The starting design is a 115-residue nanobody (VHH) that sits against a largely helical face of its target, a DUF3293 domain-containing protein.

Target sequence: MDKQLMQAYQATNYVIDTQPPVTVRIGQSARALLKSATAIRSLSIITGYNPRSHRVSDAVNAAAHQRLRTAIHAVPGADIMATSVAQDPNQQWPDERGFLVANLSMEALSVLARGFDQHAVVWMPAPEFIAEVVVVDSSIA

Starting nanobody: QVQLQESGGGLVQPGGSLRLSCAASGSISRFLLVGWYRQPPGKQREWVATIWSNGTLNYADSVKGRFAISRDNAKNTVYLQMNDLKPEDTAVYYCNAINRFVESWGQGTQVTVSS

This is the structural model for those sequences.
Amino acid sequence: MDKQLMQAYQATNYVIDTQPPVTVRIGQSARALLKSATAIRSLSIITGYNPRSHRVSDAVNAAAHQRLRTAIHAVPGADIMATSVAQDPNQQWPDERGFLVANLSMEALSVLARGFDQHAVVWMPAPEFIAEVVVVDSSIA
Amino acid sequence: QVQLQESGGGLVQPGGSLRLSCAASGSISRFLLVGWYRQPPGKQREWVATIWSNGTLNYADSVKGRFAISRDNAKNTVYLQMNDLKPEDTAVYYCNAINRFVESWGQGTQVTVSS
Repeated sequence: MDKQLMQAYQATNYVIDTQPPVTVRIGQSARALLKSATAIRSLSIITGYNPRSHRVSDAVNAAAHQRLRTAIHAVPGADIMATSVAQDPNQQWPDERGFLVANLSMEALSVLARGFDQHAVVWMPAPEFIAEVVVVDSSIA
Repeated sequence: QVQLQESGGGLVQPGGSLRLSCAASGSISRFLLVGWYRQPPGKQREWVATIWSNGTLNYADSVKGRFAISRDNAKNTVYLQMNDLKPEDTAVYYCNAINRFVESWGQGTQVTVSS
């Protein structure tokens, strides 16, 4: 992972479309998103936008977003809790839509991310649910 | 762009078996996943089974131990072996294939489990 790309992830505001919206940042706990105690073992944020960090059209991104939704629904035990928007606070990169997903394993998350040609995902494991960037090796395409 | 065609459906008695095929018009090895869904009469389409590009197999709880999904990349075909069929397995079965560029659905094949 490029150091500049890692810094971009760390600067990003991940806005979760709850009522009211909750912003998650790398290094912060996402426990505020957990209202009821179902057996949630992890939270993840994953996107299909702008594969390999190259901008593509809004229409291409919207279609990939829907395909990612379908792919996540094919993972047993995974639950899409909300949609997300990754926002660059300096507005030098366009908004990227994604999903907040409960109970993806790291293996399933990596397969999804590689399938959508993404460099990294946000991983928030129990018990603290602290958001961290996890690099996915997309060189094995 | 890639066309999917299901076959192998039919009428079968409870306890019987069927094998469904999903033939693709192009390379199936390029998909992240290929899955089977079913739509029972009067109900919404529901997920049944998936084979992932890394070889992982996943099944809905209602079919675990009775159904087996498999893939033949040389024939560009995915199979669903359905054993110990029950009346609640009656549905139109659809195959679905997804990668980052394309989502394709077949037109469906009817499976009826009845005495």

All structures and outcomes here are computed rather than measured, so read every change in binding as a prediction. Residues are numbered sequentially along each chain, not by an antibody scheme.

In the binder's CDR1, L32 rests on target V111, G115 and F116, and L33 on target A71. From CDR2, W52 covers a hydrophobic patch of target A71, A74, V75, V111 and L112, while T50, N58 and framework W47 gather around target A74 and P76. CDR3 meets more polar ground. Its I98 and E103 lie against target R67 and T70, and the backbones of N99 and R100 hydrogen-bond to R67. The R100 side chain also leans on target F116 and forms a salt bridge with D117. Each trial mutates the parent, meaning the best design so far, and is judged against it.

Trial 1 makes R100G in CDR3. With this mutation, the predicted affinity of the binder for the target falls. Arginine supplies both a long nonpolar stem and a charge to pair with target D117, and the glycine variant settles into no reliable pose. Lost side-chain contacts and a looser loop are both plausible causes.

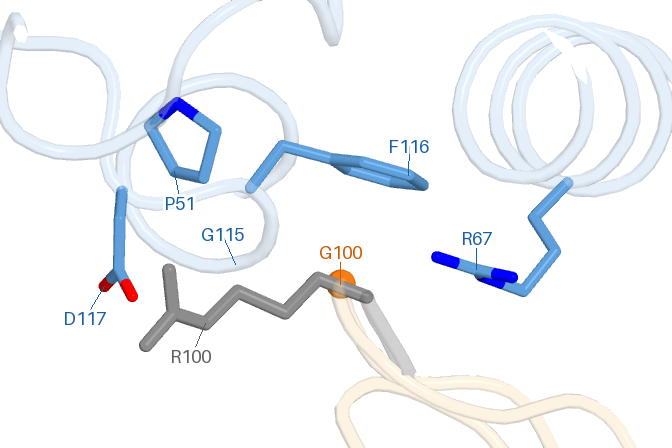
R100G near target R67, F116 and D117, with the old side chain in gray, the new residue in orange and target residues in blue. These views use one predicted model apiece and draw its polar contacts as dashes; a bond that most other predictions lack is treated as absent in the text.

Trial 2 makes E103Q in CDR3. Against the target, this variant is predicted to perform worse than the parent. Glutamine touches target R67 and T70 just as glutamate does. Since the two are nearly the same shape, the likely difference is the negative charge, which complements the target's arginine.

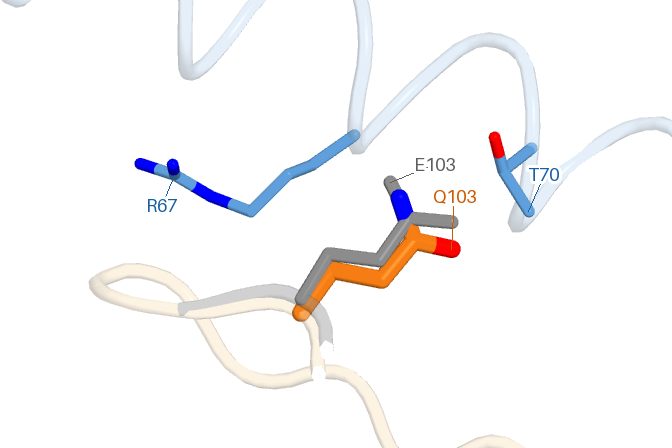
E103Q beside target R67 and T70.

Trial 3 turns to CDR1 with L33F, and the takeaway is that predicted binding deteriorates. The ring keeps target A71 and reaches A74, and binder N54 gains a hydrogen bond to target E107 and contact with V111. However, binder L32 loses target G115, and binder W47 and T50 lose A74. The larger side chain may gain its reach at the expense of the surrounding fit.

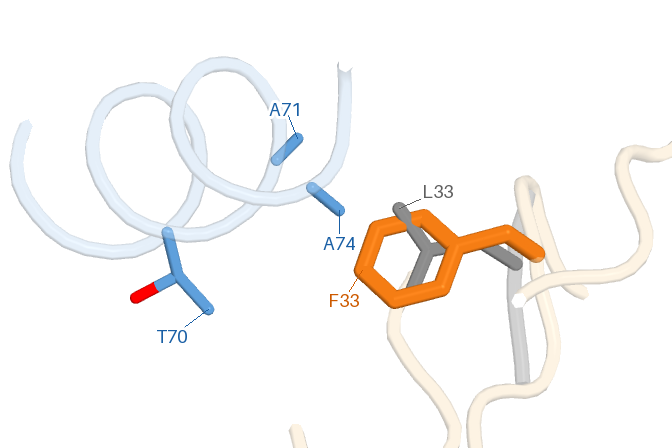
L33F with target T70, A71 and A74.

Trial 4 makes F101M in CDR3. This binder is expected to hold the target about as avidly as the parent. Phenylalanine only grazes target R67, whereas methionine hydrogen-bonds to it through the backbone. An added bond need not bring a net gain, and the starting design remains the parent.

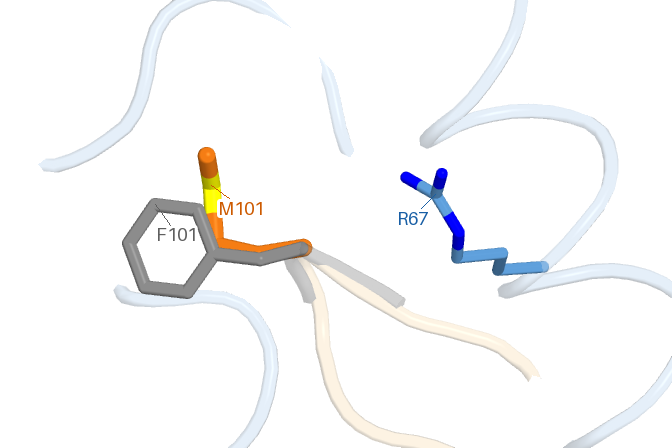
F101M next to target R67.

Trial 5 combines L32V and L33W in CDR1 with T50S and N54W in CDR2. Should these mutations be made, recognition of the target is predicted to deteriorate sharply. They shorten the side chains facing target V111, G115, F116 and A74, and introduce bulky rings where the parent meets A71 and skirts E107. No dependable pose emerges, so neither a particular contact nor a single mutation can be blamed.

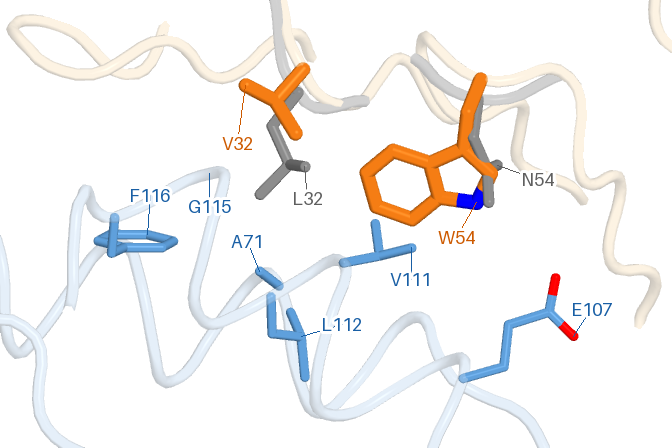
L32V and N54W, with the variant laid onto the parent's pose, among target E107, V111, G115 and F116.

Trial 6 pairs N58W in CDR2 with V102L in CDR3. With both, modeled affinity stays about where it was. Tryptophan extends the asparagine's contact with target P76 to V75 and A108, while leucine, like valine, scarcely reaches target R67. The pair covers more hydrophobic surface without a net benefit and is not kept.

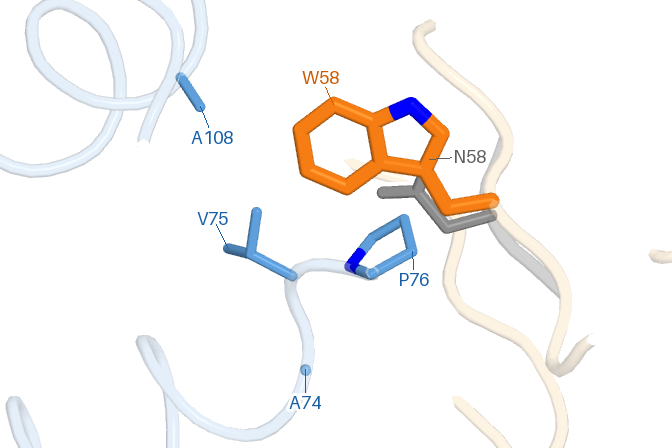
N58W with target A74, V75, P76 and A108.

Trial 7 makes V102G. Against the target, this variant is predicted to perform far worse than the parent, and it has no trustworthy pose. Valine's faint contact with target R67 does not explain so large a loss. Glycine allows much more backbone motion, so one inference is that a side chain here helps CDR3 hold its shape.

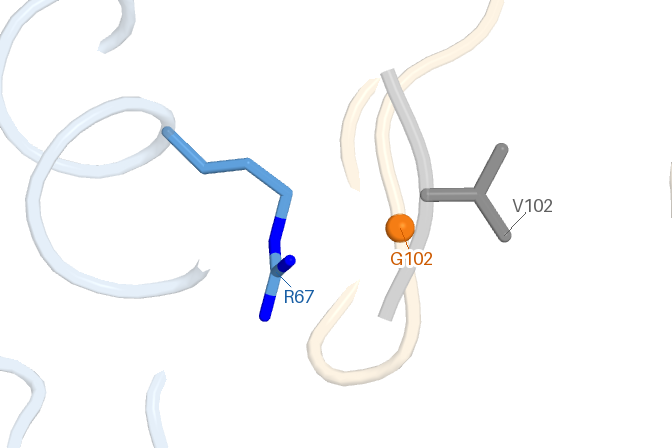
V102G near target R67.

Trial 8 makes F101Y, and here the takeaway is that predicted binding improves. Where phenylalanine merely brushes target R67, tyrosine hydrogen-bonds to target D117. It retains the ring and adds a hydroxyl, a good partner for a carboxylate, which probably accounts for the gain. The F101Y variant becomes the parent.

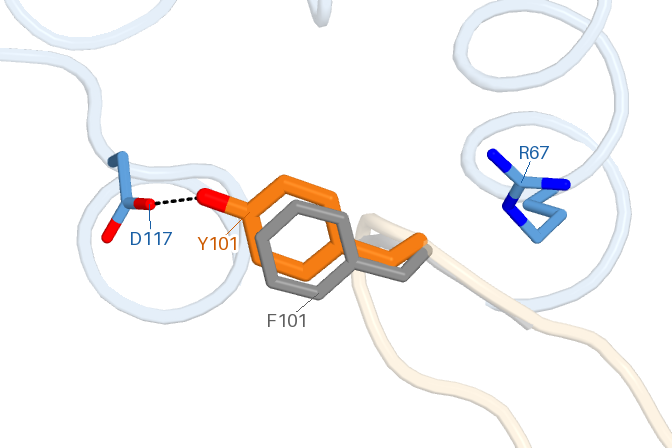
F101Y with target R67 and D117.

Trial 9 joins T50A in CDR2 with V102E in CDR3. The binder with these mutations is expected to bind more avidly than the parent. The contacts do not show why: before and after, position 50 hardly meets target A74 and position 102 hardly meets target R67. Glutamate might attract that arginine from a distance, but neither mutation is tested alone. Both are carried forward.

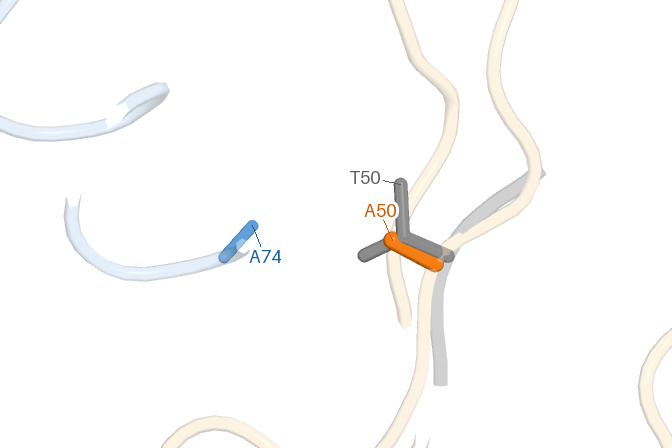
T50A beside target A74.

Trial 10 brings together A50F, N58S and Y59F in CDR2 and R100L in CDR3. Should they be made, recognition is predicted to continue essentially unaltered. In this parent, R100 sits differently than at the start, lying on target P51, A64 and F116 and hydrogen-bonding to the G48 backbone. Leucine keeps P51, F116 and the backbone bond to R67, gives up G48 and A64, and touches D117.

Meanwhile, binder F50 presses on target A74, S58 retains target P76, and position 59 remains marginal. Binder W47 gains a hydrogen bond to the target's H73 backbone and N54 reaches V111, but binder L32 loses G115 and W52 loses A71. These changes may cancel, and the parent is retained.

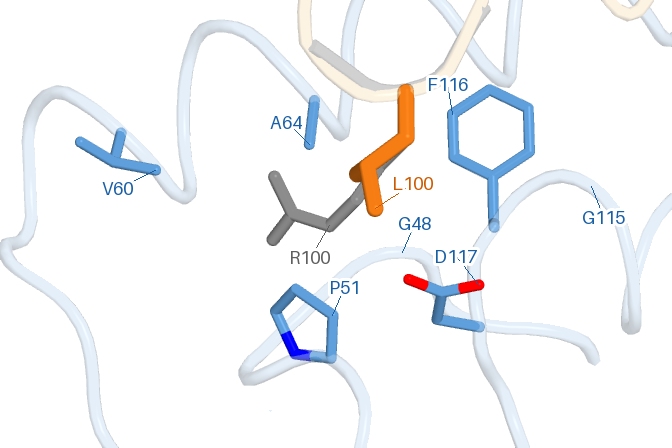
R100L among target G48, P51, A64, F116 and D117.

Trial 11 makes N58D and R100K. With this pair, predicted affinity falls steeply. Aspartate still rests on target P76. Lysine keeps target F116 and the backbone bond to R67, and forms a salt bridge with D117, but it loses G48, P51 and A64 and comes near the positive charge of target R52. Binder Y101 also loses its bond to D117. Repulsion and lost packing could outweigh the salt bridge, although the new charge at position 58 may contribute.

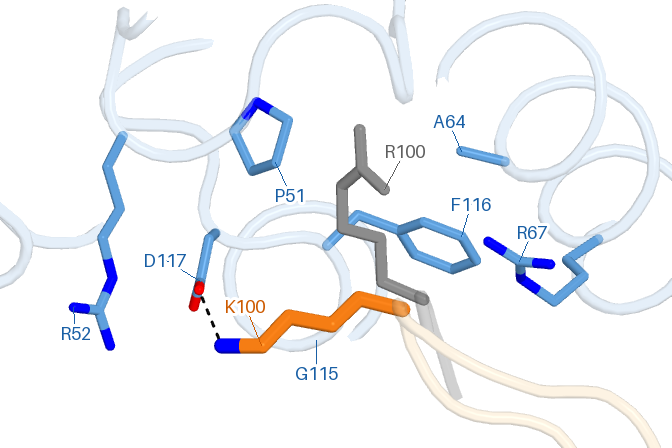
R100K among target P51, R52, R67, F116 and D117.

Trial 12 repeats L33F, now on the parent carrying T50A, F101Y and V102E. The variant is again predicted to perform worse against the target. Both side chains touch target A71 and A74, so the contacts offer no explanation. The same result in two backgrounds suggests that leucine fits this stretch of helix better than a broad, rigid ring.

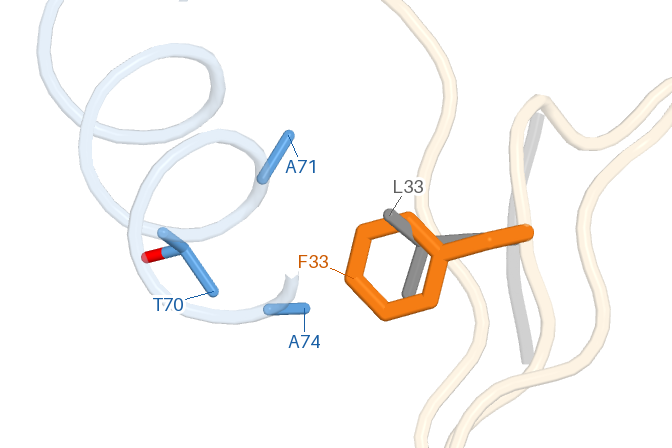
L33F alongside target T70, A71 and A74.

Trial 13 makes R100Y alone, and the takeaway is that predicted binding holds steady. Tyrosine preserves the packing against target P51, A64 and F116 and the backbone bond to R67. The bond to target G48 disappears, as does the one from binder Y101 to D117, while the backbone of binder N99 gains one to R67. A positive charge thus appears dispensable at position 100, though the parent stays unchanged.

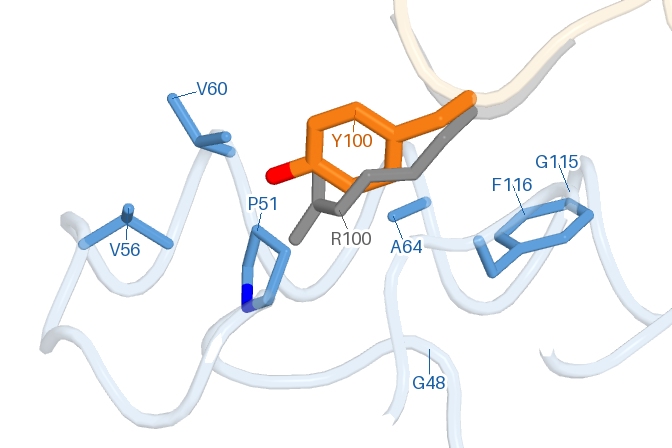
R100Y among target G48, P51, A64 and F116.

Trial 14 combines L57I in CDR2 with N96L, I98L and R100Y in CDR3. This binder is expected to grip the target more avidly than the parent. Position 57 makes no lasting target contact in either form, position 96 still only skims target T70, and L98 lies on target R67 and T70 as isoleucine did. Y100 again keeps the arginine's packing and backbone bond, without the bond to G48.

Elsewhere, binder E103 gains packing and a hydrogen bond with target T70, binder N54 takes over target V111 from W52, and binder Y101 loses its bond to D117. Since R100Y alone is neutral, the gain probably involves the other mutations, perhaps through a small resettling of CDR3, but none can be singled out. All four pass into the new parent.

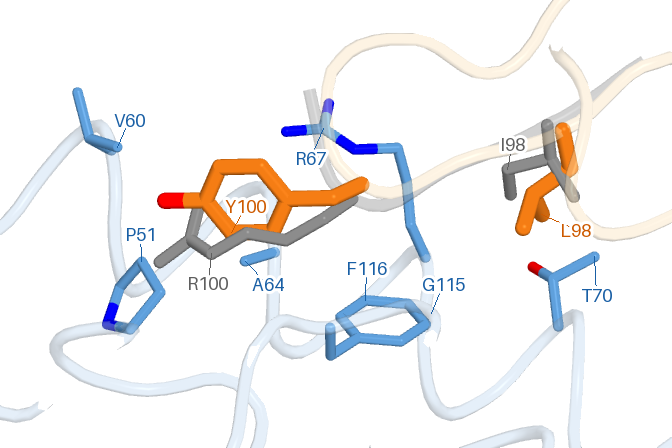
R100Y and I98L with target P51, A64, R67, T70 and F116.

Trial 15 pairs S53P in CDR2 with Y101K in CDR3. Should both be made, modeled recognition deteriorates. Proline, like serine, stays at the fringe of target V111, and lysine replaces a glancing contact with target R67 by a backbone hydrogen bond. Binder Y100 now touches and hydrogen-bonds to target D117 but leaves A64. Binder L33 also loses target A71, and E103 loses its bond to T70. Either mutation could be shifting the loops, and neither is kept.

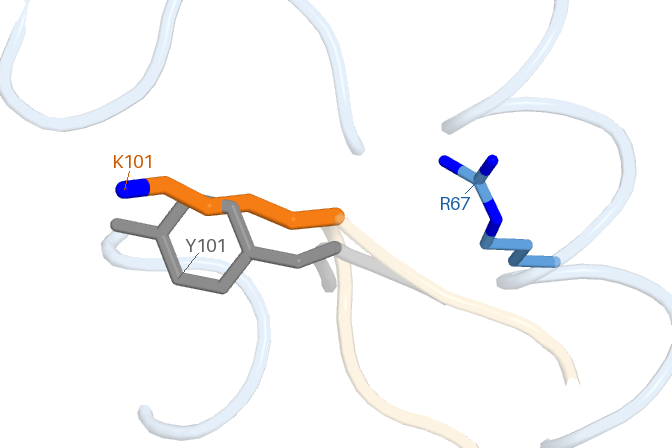
Y101K beside target R67.

The best design overall comes from trial 14 and carries T50A, L57I, N96L, I98L, R100Y, F101Y and V102E. It is predicted to bind far better than the starting nanobody, and its interface is modeled with confidence.

Final sequence: QVQLQESGGGLVQPGGSLRLSCAASGSISRFLLVGWYRQPPGKQREWVAAIWSNGTINYADSVKGRFAISRDNAKNTVYLQMNDLKPEDTAVYYCLALNYYEESWGQGTQVTVSS

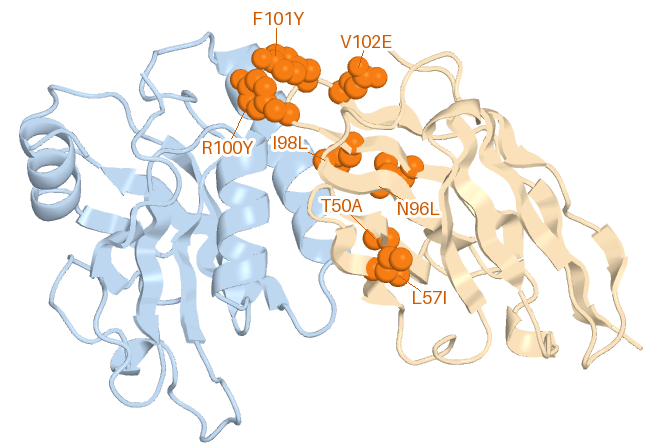
The whole final complex, with the target in pale blue, the binder in pale orange and side chains that differ from the start as orange spheres.

For this target, the predictions favor a well-fitted hydrophobic surface against the helices: binder L32 on target V111, G115 and F116, binder L33 on A71 and A74, and binder W52 across A71, A74, V75 and L112. Around it, binder W47 and N58 meet target P76, and N54 hydrogen-bonds to target E107.

In CDR3, they favor an aliphatic residue at 98 and glutamate at 103 against target R67 and T70. Position 100 suits a large side chain, such as tyrosine or arginine, that spans target P51, A64 and F116 while its backbone bonds to R67. Tyrosine is favored at 101, although its bond to target D117 does not persist in the final design. Alanine at 50 with glutamate at 102 is supported only as a pair, and I57, L96 and L98 only as part of their group.

The predictions argue against glycine at 100 or 102, phenylalanine at 33 and removing the charge at 103. Lysine at 100 or 101 also warrants caution, as does extensive resizing of the CDR1 and CDR2 side chains, though that evidence comes only from combined mutations.